How does a small protein grip the edge of a β-sheet? Backbone hydrogen bonds can pair one strand with another, but they compete with water, and the side chains on either face must also fit. Our target, a bacterial DUF4256 domain-containing protein, offers such a strand, flanked by helices bearing nonpolar residues. The binder is a 73-residue minibinder. All structures and binding outcomes here are computed predictions, not assay results.

Target: MPHRKSLCYDEEARLKRKKNPPTGGVVTAAKKLGAHLLDEEDYLLLQSVGDFDLKCSCLLATPAGVRKLGGAVFGDKRFGRAFIYHNTADCYYASRGYRLKVEIN

Starting binder: MRRLLKVRPAEAPPPRRRRAERRIRLARRLARRLLRRLARLLPDEPKEAILFVVYDSDDDGDGGRFQFYLLVR

Folding the sequences together gives this model.
Amino acid sequence: MPHRKSLCYDEEARLKRKKNPPTGGVVTAAKKLGAHLLDEEDYLLLQSVGDFDLKCSCLLATPAGVRKLGGAVFGDKRFGRAFIYHNTADCYYASRGYRLKVEIN
Amino acid sequence: MRRLLKVRPAEAPPPRRRRAERRIRLARRLARRLLRRLARLLPDEPKEAILFVVYDSDDDGDGGRFQFYLLVR
């Protein structure tokens, strides 16, 4: 892939980026799709049945307390193991993504 | 107790102009159909599910692929 755009957590983080601004926030994207970001528990369950995010990071639903302090939560899989980690919500990555869940009744 | 089913409505990459919204709507429809069928076959079993959307997060779906996993609870 010669070029990929980054994503950020929400609109506030998008507006703080001055270089290489992302095209949108994952919170808004999930809302438009009628879906929700995976939280840590969802993500670990998903990674228990497959191998996802082997080359990029995944933005996860971030607890309000962490986001209030400027952070965002991420996940990936390396060495056969899923990891949960953090960075600032406005950090730049060349490639990152998000995963969604939809409740079905 | 809990089961995870993979839902694969389309394996081939669609044209680049197809929207993520249409794929999610299709997968949701298929998941509801499956869940209703399971409820008829297993009336004392769970009737709720979570559809995980496994989405390669290329901007605007550039080169992206969707896979869906249905967790029945």

The binder's second strand runs along target residues 98 to 104, with its helix and other strands alongside. Each mutant is built on the running best, initially the starting binder, and edits always refer to binder residues.

## Mutant 1: position 53

The edit p.Val53Leu alters a second-strand residue that pairs backbones with target Leu100 and packs against it. The modeled complex suggests that binding is essentially unchanged, and the starting binder stays. No reliable pose emerges, so we cannot interpret the leucine's fit.

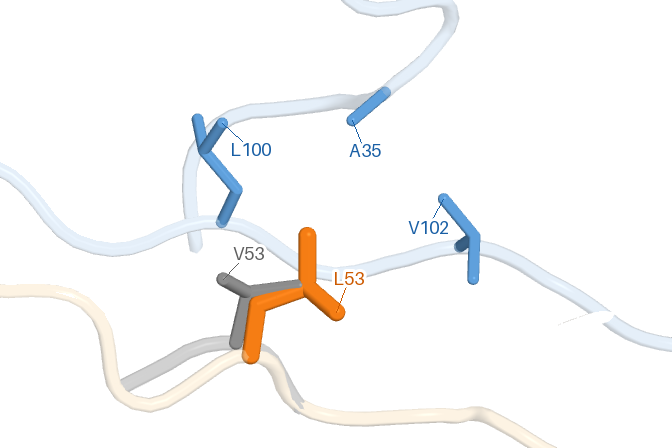
The p.Val53Leu site with target Ala35, Leu100 and Val102; close-ups show old side chains gray, new ones orange and target residues blue. In every panel, a dashed line is a polar contact in that particular model; only those that persist from model to model count as bonds in the text.

## Mutant 2: positions 55 and 58

In p.Tyr55Val + p.Asp58Gln, the strand tyrosine rests on target Tyr98 and the loop aspartate grazes target Arg4. This variant is predicted to be much the stronger binder and becomes the running best.

Val55 still contacts Tyr98 and adds backbone hydrogen bonds to it and to target Arg99, which also gains a salt bridge from binder Asp56. Gln58 only brushes the target. A β-branched valine may favor strand pairing, but neither edit is tested alone.

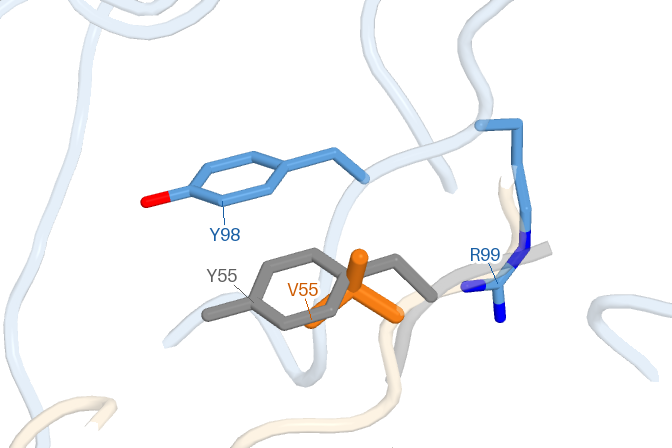
The p.Tyr55Val edit with target Tyr98 and Arg99.

## Mutant 3: position 49

Next, p.Ala49Gly removes a strand methyl group that lightly touches target Ile104. Predicted binding goes down, and the edit is dropped. Gly49 makes a backbone hydrogen bond to Ile104, but the Asp56 salt bridge disappears, as does a bond from binder Arg28 to target Glu103's backbone. Glycine's flexibility may unsettle the strand.

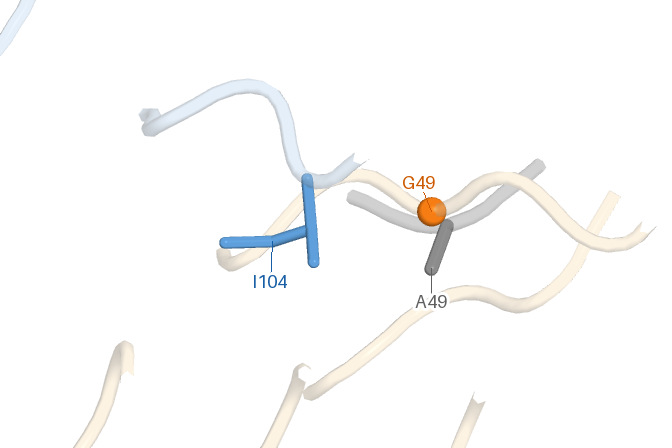
The p.Ala49Gly edit with target Ile104.

## Mutant 4: position 69

The edit p.Tyr69Asn replaces a third-strand ring lying against target Phe52. This form is expected to perform far worse than the running best. Asn69 hardly reaches Phe52, and binder Val54 also loses contact with it. A small amide probably cannot cover this nonpolar surface.

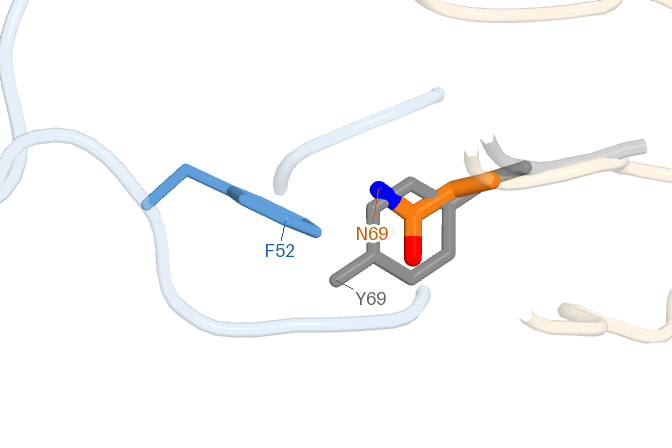
The p.Tyr69Asn edit with target Phe52.

## Mutant 5: positions 4 and 53

In p.Leu4Val + p.Val53Leu, the first-strand leucine contacts target Val49, and the valine meets target Leu100. The model suggests that the pair loosens binding greatly. Both new residues keep those partners, so the contacts explain little. Leu53 was neutral earlier, which casts suspicion on Val4, but the background has since changed.

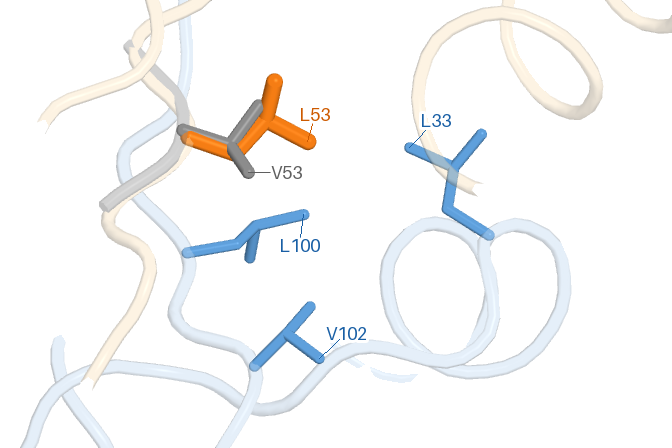
The p.Val53Leu edit with target Leu33, Leu100 and Val102.

## Mutant 6: positions 32 and 69

Consider p.Arg32Lys + p.Tyr69Glu. The helix arginine lies on target Ile104 and hydrogen-bonds to target Asn105's backbone, while the tyrosine covers target Phe52. The variant is predicted to be much the weaker binder, with no dependable pose. Losing the ring again is a plausible cause, though the lysine may contribute.

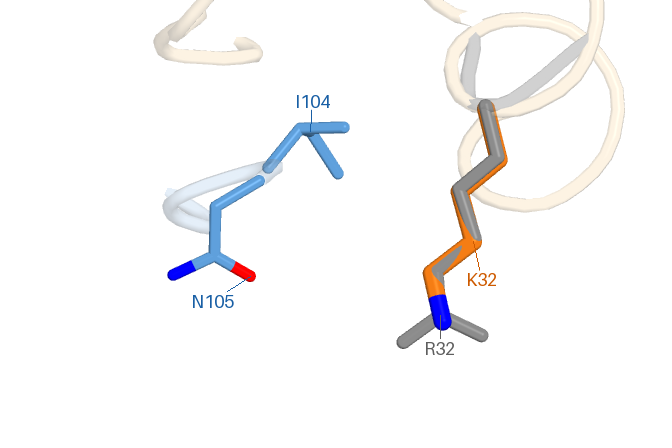
The p.Arg32Lys edit with target Ile104 and Asn105.

## Mutant 7: position 21

The edit p.Glu21Ser shortens a helix residue resting on target Leu33. Computed binding falls, and the running best stands. Ser21 hydrogen-bonds to target Lys32's backbone but no longer packs against Leu33. An exposed hydrogen bond may be poor compensation for that packing.

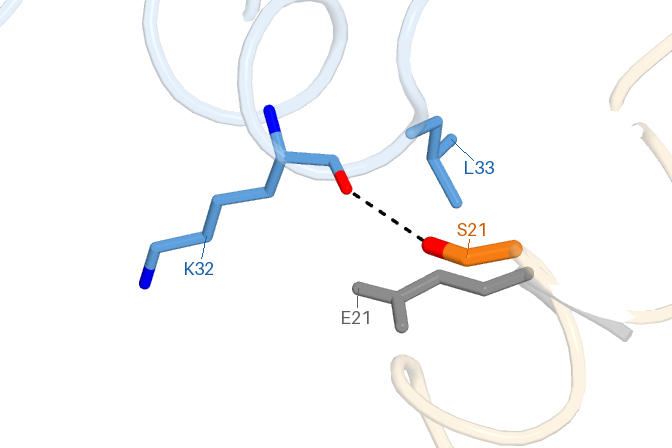
The p.Glu21Ser edit with target Lys32 and Leu33.

## Mutant 8: position 54

With p.Val54Ser, a hydroxyl arrives where a strand valine touches target Phe52 and Arg99. The modeled form performs on a par with the running best and is not kept. Ser54 gives up the packing and hydrogen-bonds to Arg99, apparently an even trade at this partly polar spot.

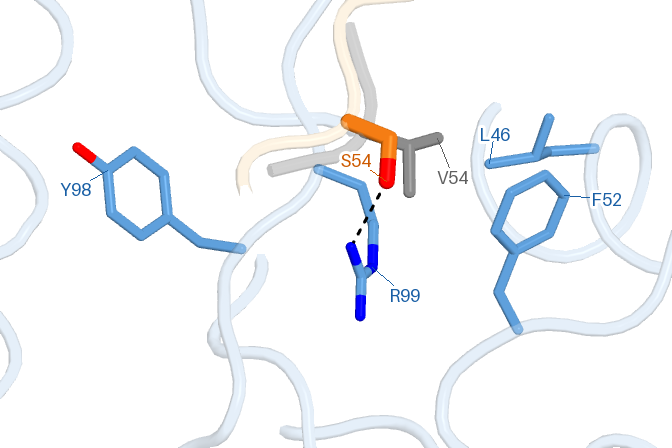
The p.Val54Ser edit with target Leu46, Phe52, Tyr98 and Arg99.

## Mutant 9: positions 28, 35 and 53

Take p.Arg28Val + p.Leu35Tyr + p.Val53Ile. From the helix, Arg28 contacts target Val102, Ile104 and Glu103's backbone, and Leu35 grazes Ile104. Val53 meets target Leu100. The model suggests tighter binding, and all three edits carry forward.

Val28 keeps only the Val102 contact, Tyr35 spans target Ile104 and Asn105, and Ile53 preserves the pairing with Leu100. Binder Ala31 and Ala49 also engage Ile104. Better nonpolar coverage may explain the gain, but no single edit can claim it.

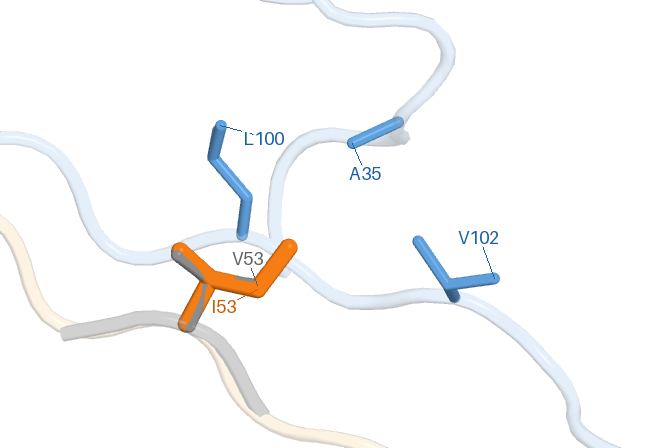
The p.Val53Ile edit with target Ala35, Leu100 and Val102.

## Mutant 10: positions 2, 51 and 54

In p.Arg2Lys + p.Leu51Phe + p.Val54Met, the loop arginine touches target Leu45. Leu51 pairs backbones with target Val102 and packs against Ile104, and Val54 contacts target Phe52 and Arg99. This variant is predicted to bind far more weakly.

Lys2 adds target Val49, Phe51 adds packing on Val102, and Met54 exchanges Phe52 for target Leu46. However, binder Ala31 leaves Ile104, and Val55 loses its backbone bond to target Tyr98. The new ring may crowd the interface, though it is not isolated.

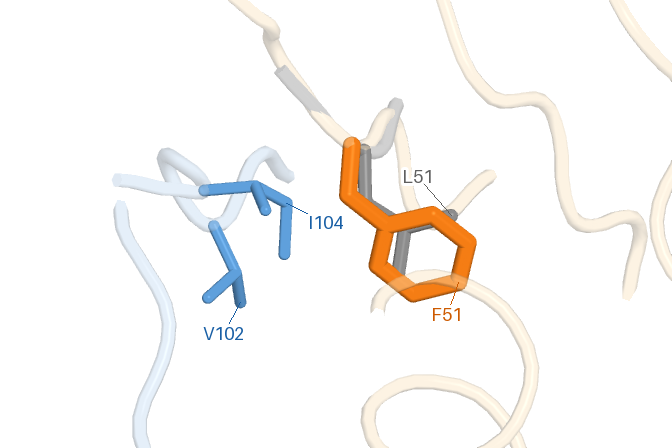
The p.Leu51Phe edit with target Val102 and Ile104.

## Mutant 11: positions 35 and 55

In p.Tyr35Thr + p.Val55Ile, the tyrosine covers target Ile104 and Asn105, and the valine bonds to target Tyr98 and Arg99. Predicted binding is flat, so neither edit stays. Ile55 retains the valine's contacts. Thr35 scarcely reaches Ile104, but binder Arg32 now packs there, perhaps compensating.

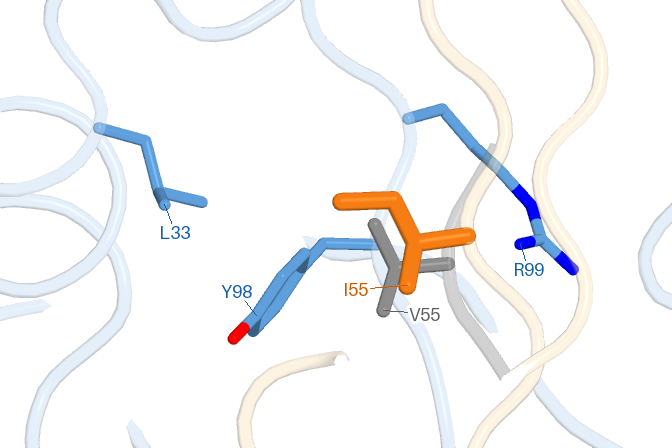
The p.Val55Ile edit with target Leu33, Tyr98 and Arg99.

## Mutant 12: position 17

The edit p.Arg17Glu reverses a helix charge that has no stable target partner. This form is expected to match the running best, which remains in place. Glu17 also finds no lasting partner, presumably explaining the indifference.

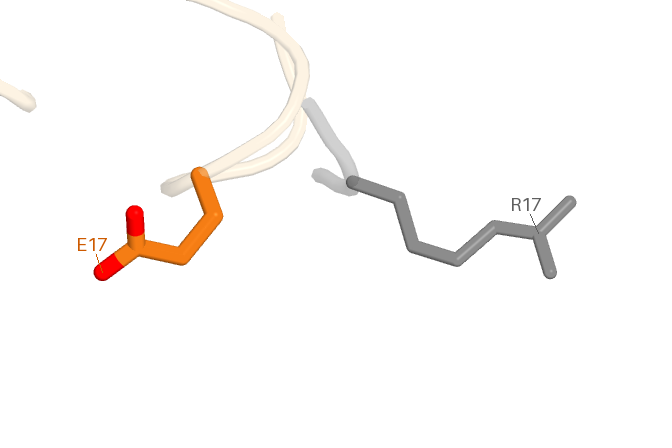
The p.Arg17Glu site, with the old binder overlaid on the new pose and no target residue near enough to draw.

## Mutant 13: positions 51, 53 and 55

The edits p.Leu51Tyr + p.Ile53Tyr + p.Val55Tyr alter one face of the strand, at residues paired with target Val102, Leu100 and Tyr98, respectively. Modeling suggests that they loosen binding sharply, and it yields no trustworthy pose. Three large rings may obstruct strand pairing, but we cannot apportion blame.

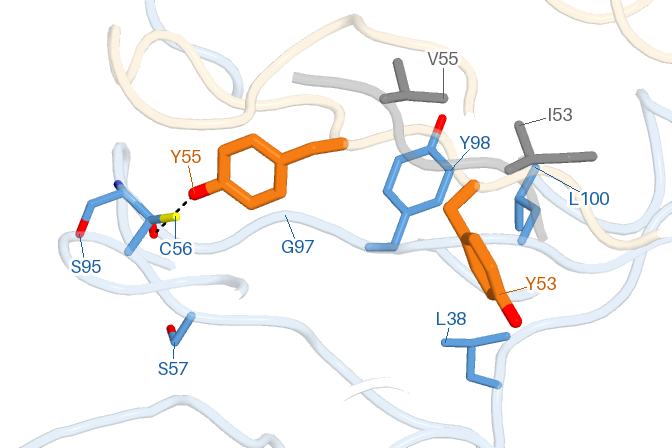
The p.Val55Tyr and p.Ile53Tyr edits with target residues including Leu38, Tyr98 and Leu100.

## Mutant 14: position 24

The edit p.Ile24Val trims one carbon from a helix residue against target Leu33. The variant is predicted to be the stronger binder and becomes the running best. Val24 keeps that contact, while binder Ser57 gains a backbone pairing with target Arg96. The smaller residue may let the binder settle closer, although the contacts do not establish this.

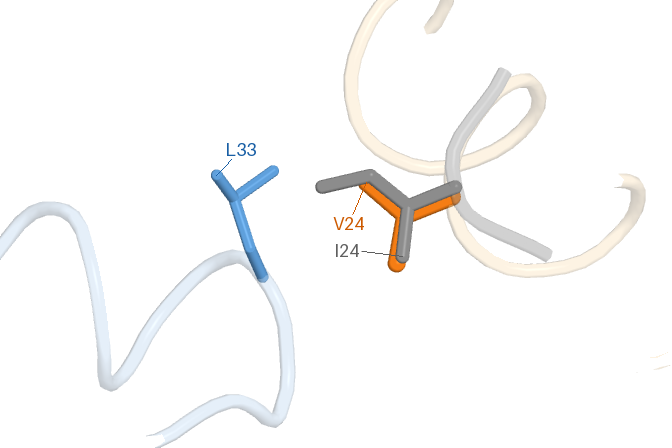
The p.Ile24Val edit with target Leu33.

## Mutant 15: position 51

Alone, p.Leu51Thr changes the residue that pairs with target Val102 and packs against Ile104. Computed binding drops steeply, and no convincing pose is found. Threonine suits strands, so the likelier problem is the loss of leucine's nonpolar reach.

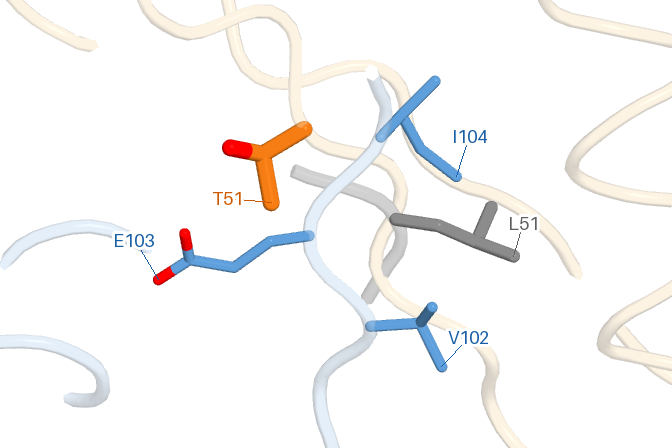
The p.Leu51Thr edit, overlaid on the earlier design's pose, with target Val102, Glu103 and Ile104.

## Mutant 16: positions 52 and 54

In p.Phe52Ile + p.Val54Met, the binder's strand phenylalanine contacts target Leu38, Leu45 and Leu46, while its valine touches target Phe52 and Arg99. The modeled form performs about as well as the running best and is not adopted.

Ile52 loses only Leu45, Met54 keeps both partners, and binder Leu4 gains target Leu46 and Phe52. This face seems able to redistribute its packing, and Met54 looks a less likely culprit in mutant 10.

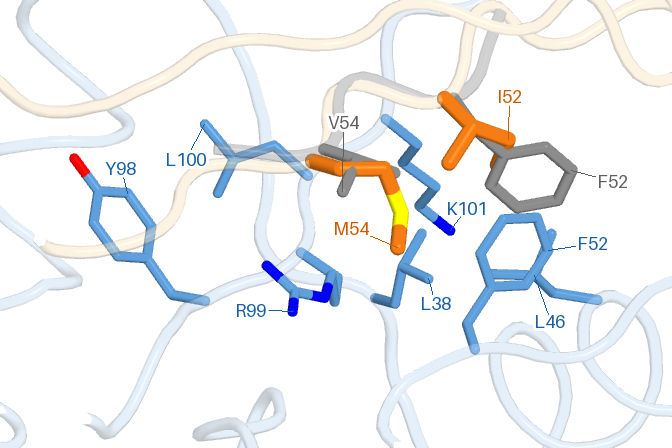
The p.Phe52Ile and p.Val54Met edits with target residues including Leu38, Leu46, Phe52 and Arg99.

## Mutant 17: positions 21, 51 and 63

In p.Glu21Leu + p.Leu51Phe + p.Gly63Lys, Glu21 now only skims target Lys32 and Leu33. Leu51 meets target Val102 and Ile104, and the loop glycine brushes target Tyr98. The modeled complex suggests much looser binding.

Leu21 packs against Leu33, Phe51 against Val102 and Ile104, and Lys63 finds no stable partner. The Asp56 salt bridge goes. As in mutant 10, binder Ala31 leaves Ile104 and binder Phe52 leaves target Leu45, which implicates the shared Phe51 without proving it responsible.

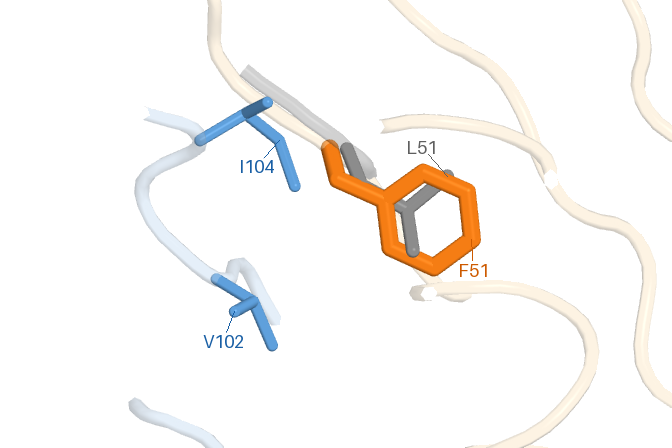
The p.Leu51Phe edit with target Val102 and Ile104.

## Mutant 18: position 32

The edit p.Arg32Glu reverses the charge of a helix residue hydrogen-bonded to target Asn105's backbone. The variant is predicted to be neither stronger nor weaker, and arginine stays. Glu32 trades that bond for packing on target Ile104. This tolerance points toward Glu69 as the main problem in mutant 6.

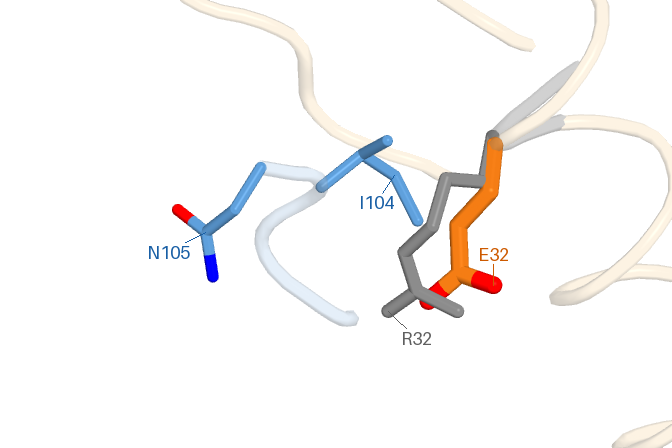
The p.Arg32Glu edit with target Ile104 and Asn105.

## What the target asks of a binder

The best design overall is mutant 14, carrying p.Ile24Val + p.Arg28Val + p.Leu35Tyr + p.Val53Ile + p.Tyr55Val + p.Asp58Gln. It has a confidently modeled interface and is predicted to bind far better than the starting binder.

Final binder: MRRLLKVRPAEAPPPRRRRAERRVRLAVRLARRLYRRLARLLPDEPKEAILFIVVDSQDDGDGGRFQFYLLVR

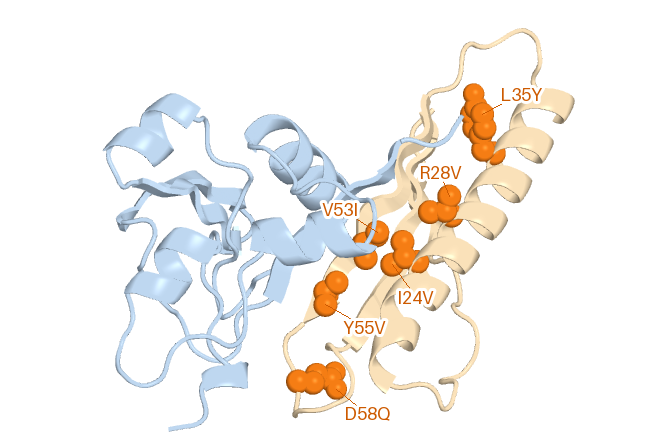
The final complex, with the target pale blue, the binder pale orange and side chains that differ from the start as orange spheres.

The predictions favor a strand paired with the target through binder positions 49, 51, 53 and 55, extended by Asp56 at target Arg99 and Ser57 at target Arg96. They favor alanine at 49, leucine at 51, and valine or isoleucine at 53 and 55.

Nonpolar packing surrounds that strand. Binder Tyr69 covers target Phe52, binder Leu4 meets target Val49, and a hydrophobic residue at 52 lies against target Leu38 and Leu46. From the helix, valines at 24 and 28 meet target Leu33 and Val102, while Ala31 and Tyr35 cover target Ile104. Binder positions 17, 32 and 54 appear more permissive.

The predictions argue against glycine at 49, serine at 21, threonine at 51 and polar replacements for the ring at 69. With less certainty, because those edits came in groups, they also discourage valine at 4 and aromatic bulk at 51, 53 and 55.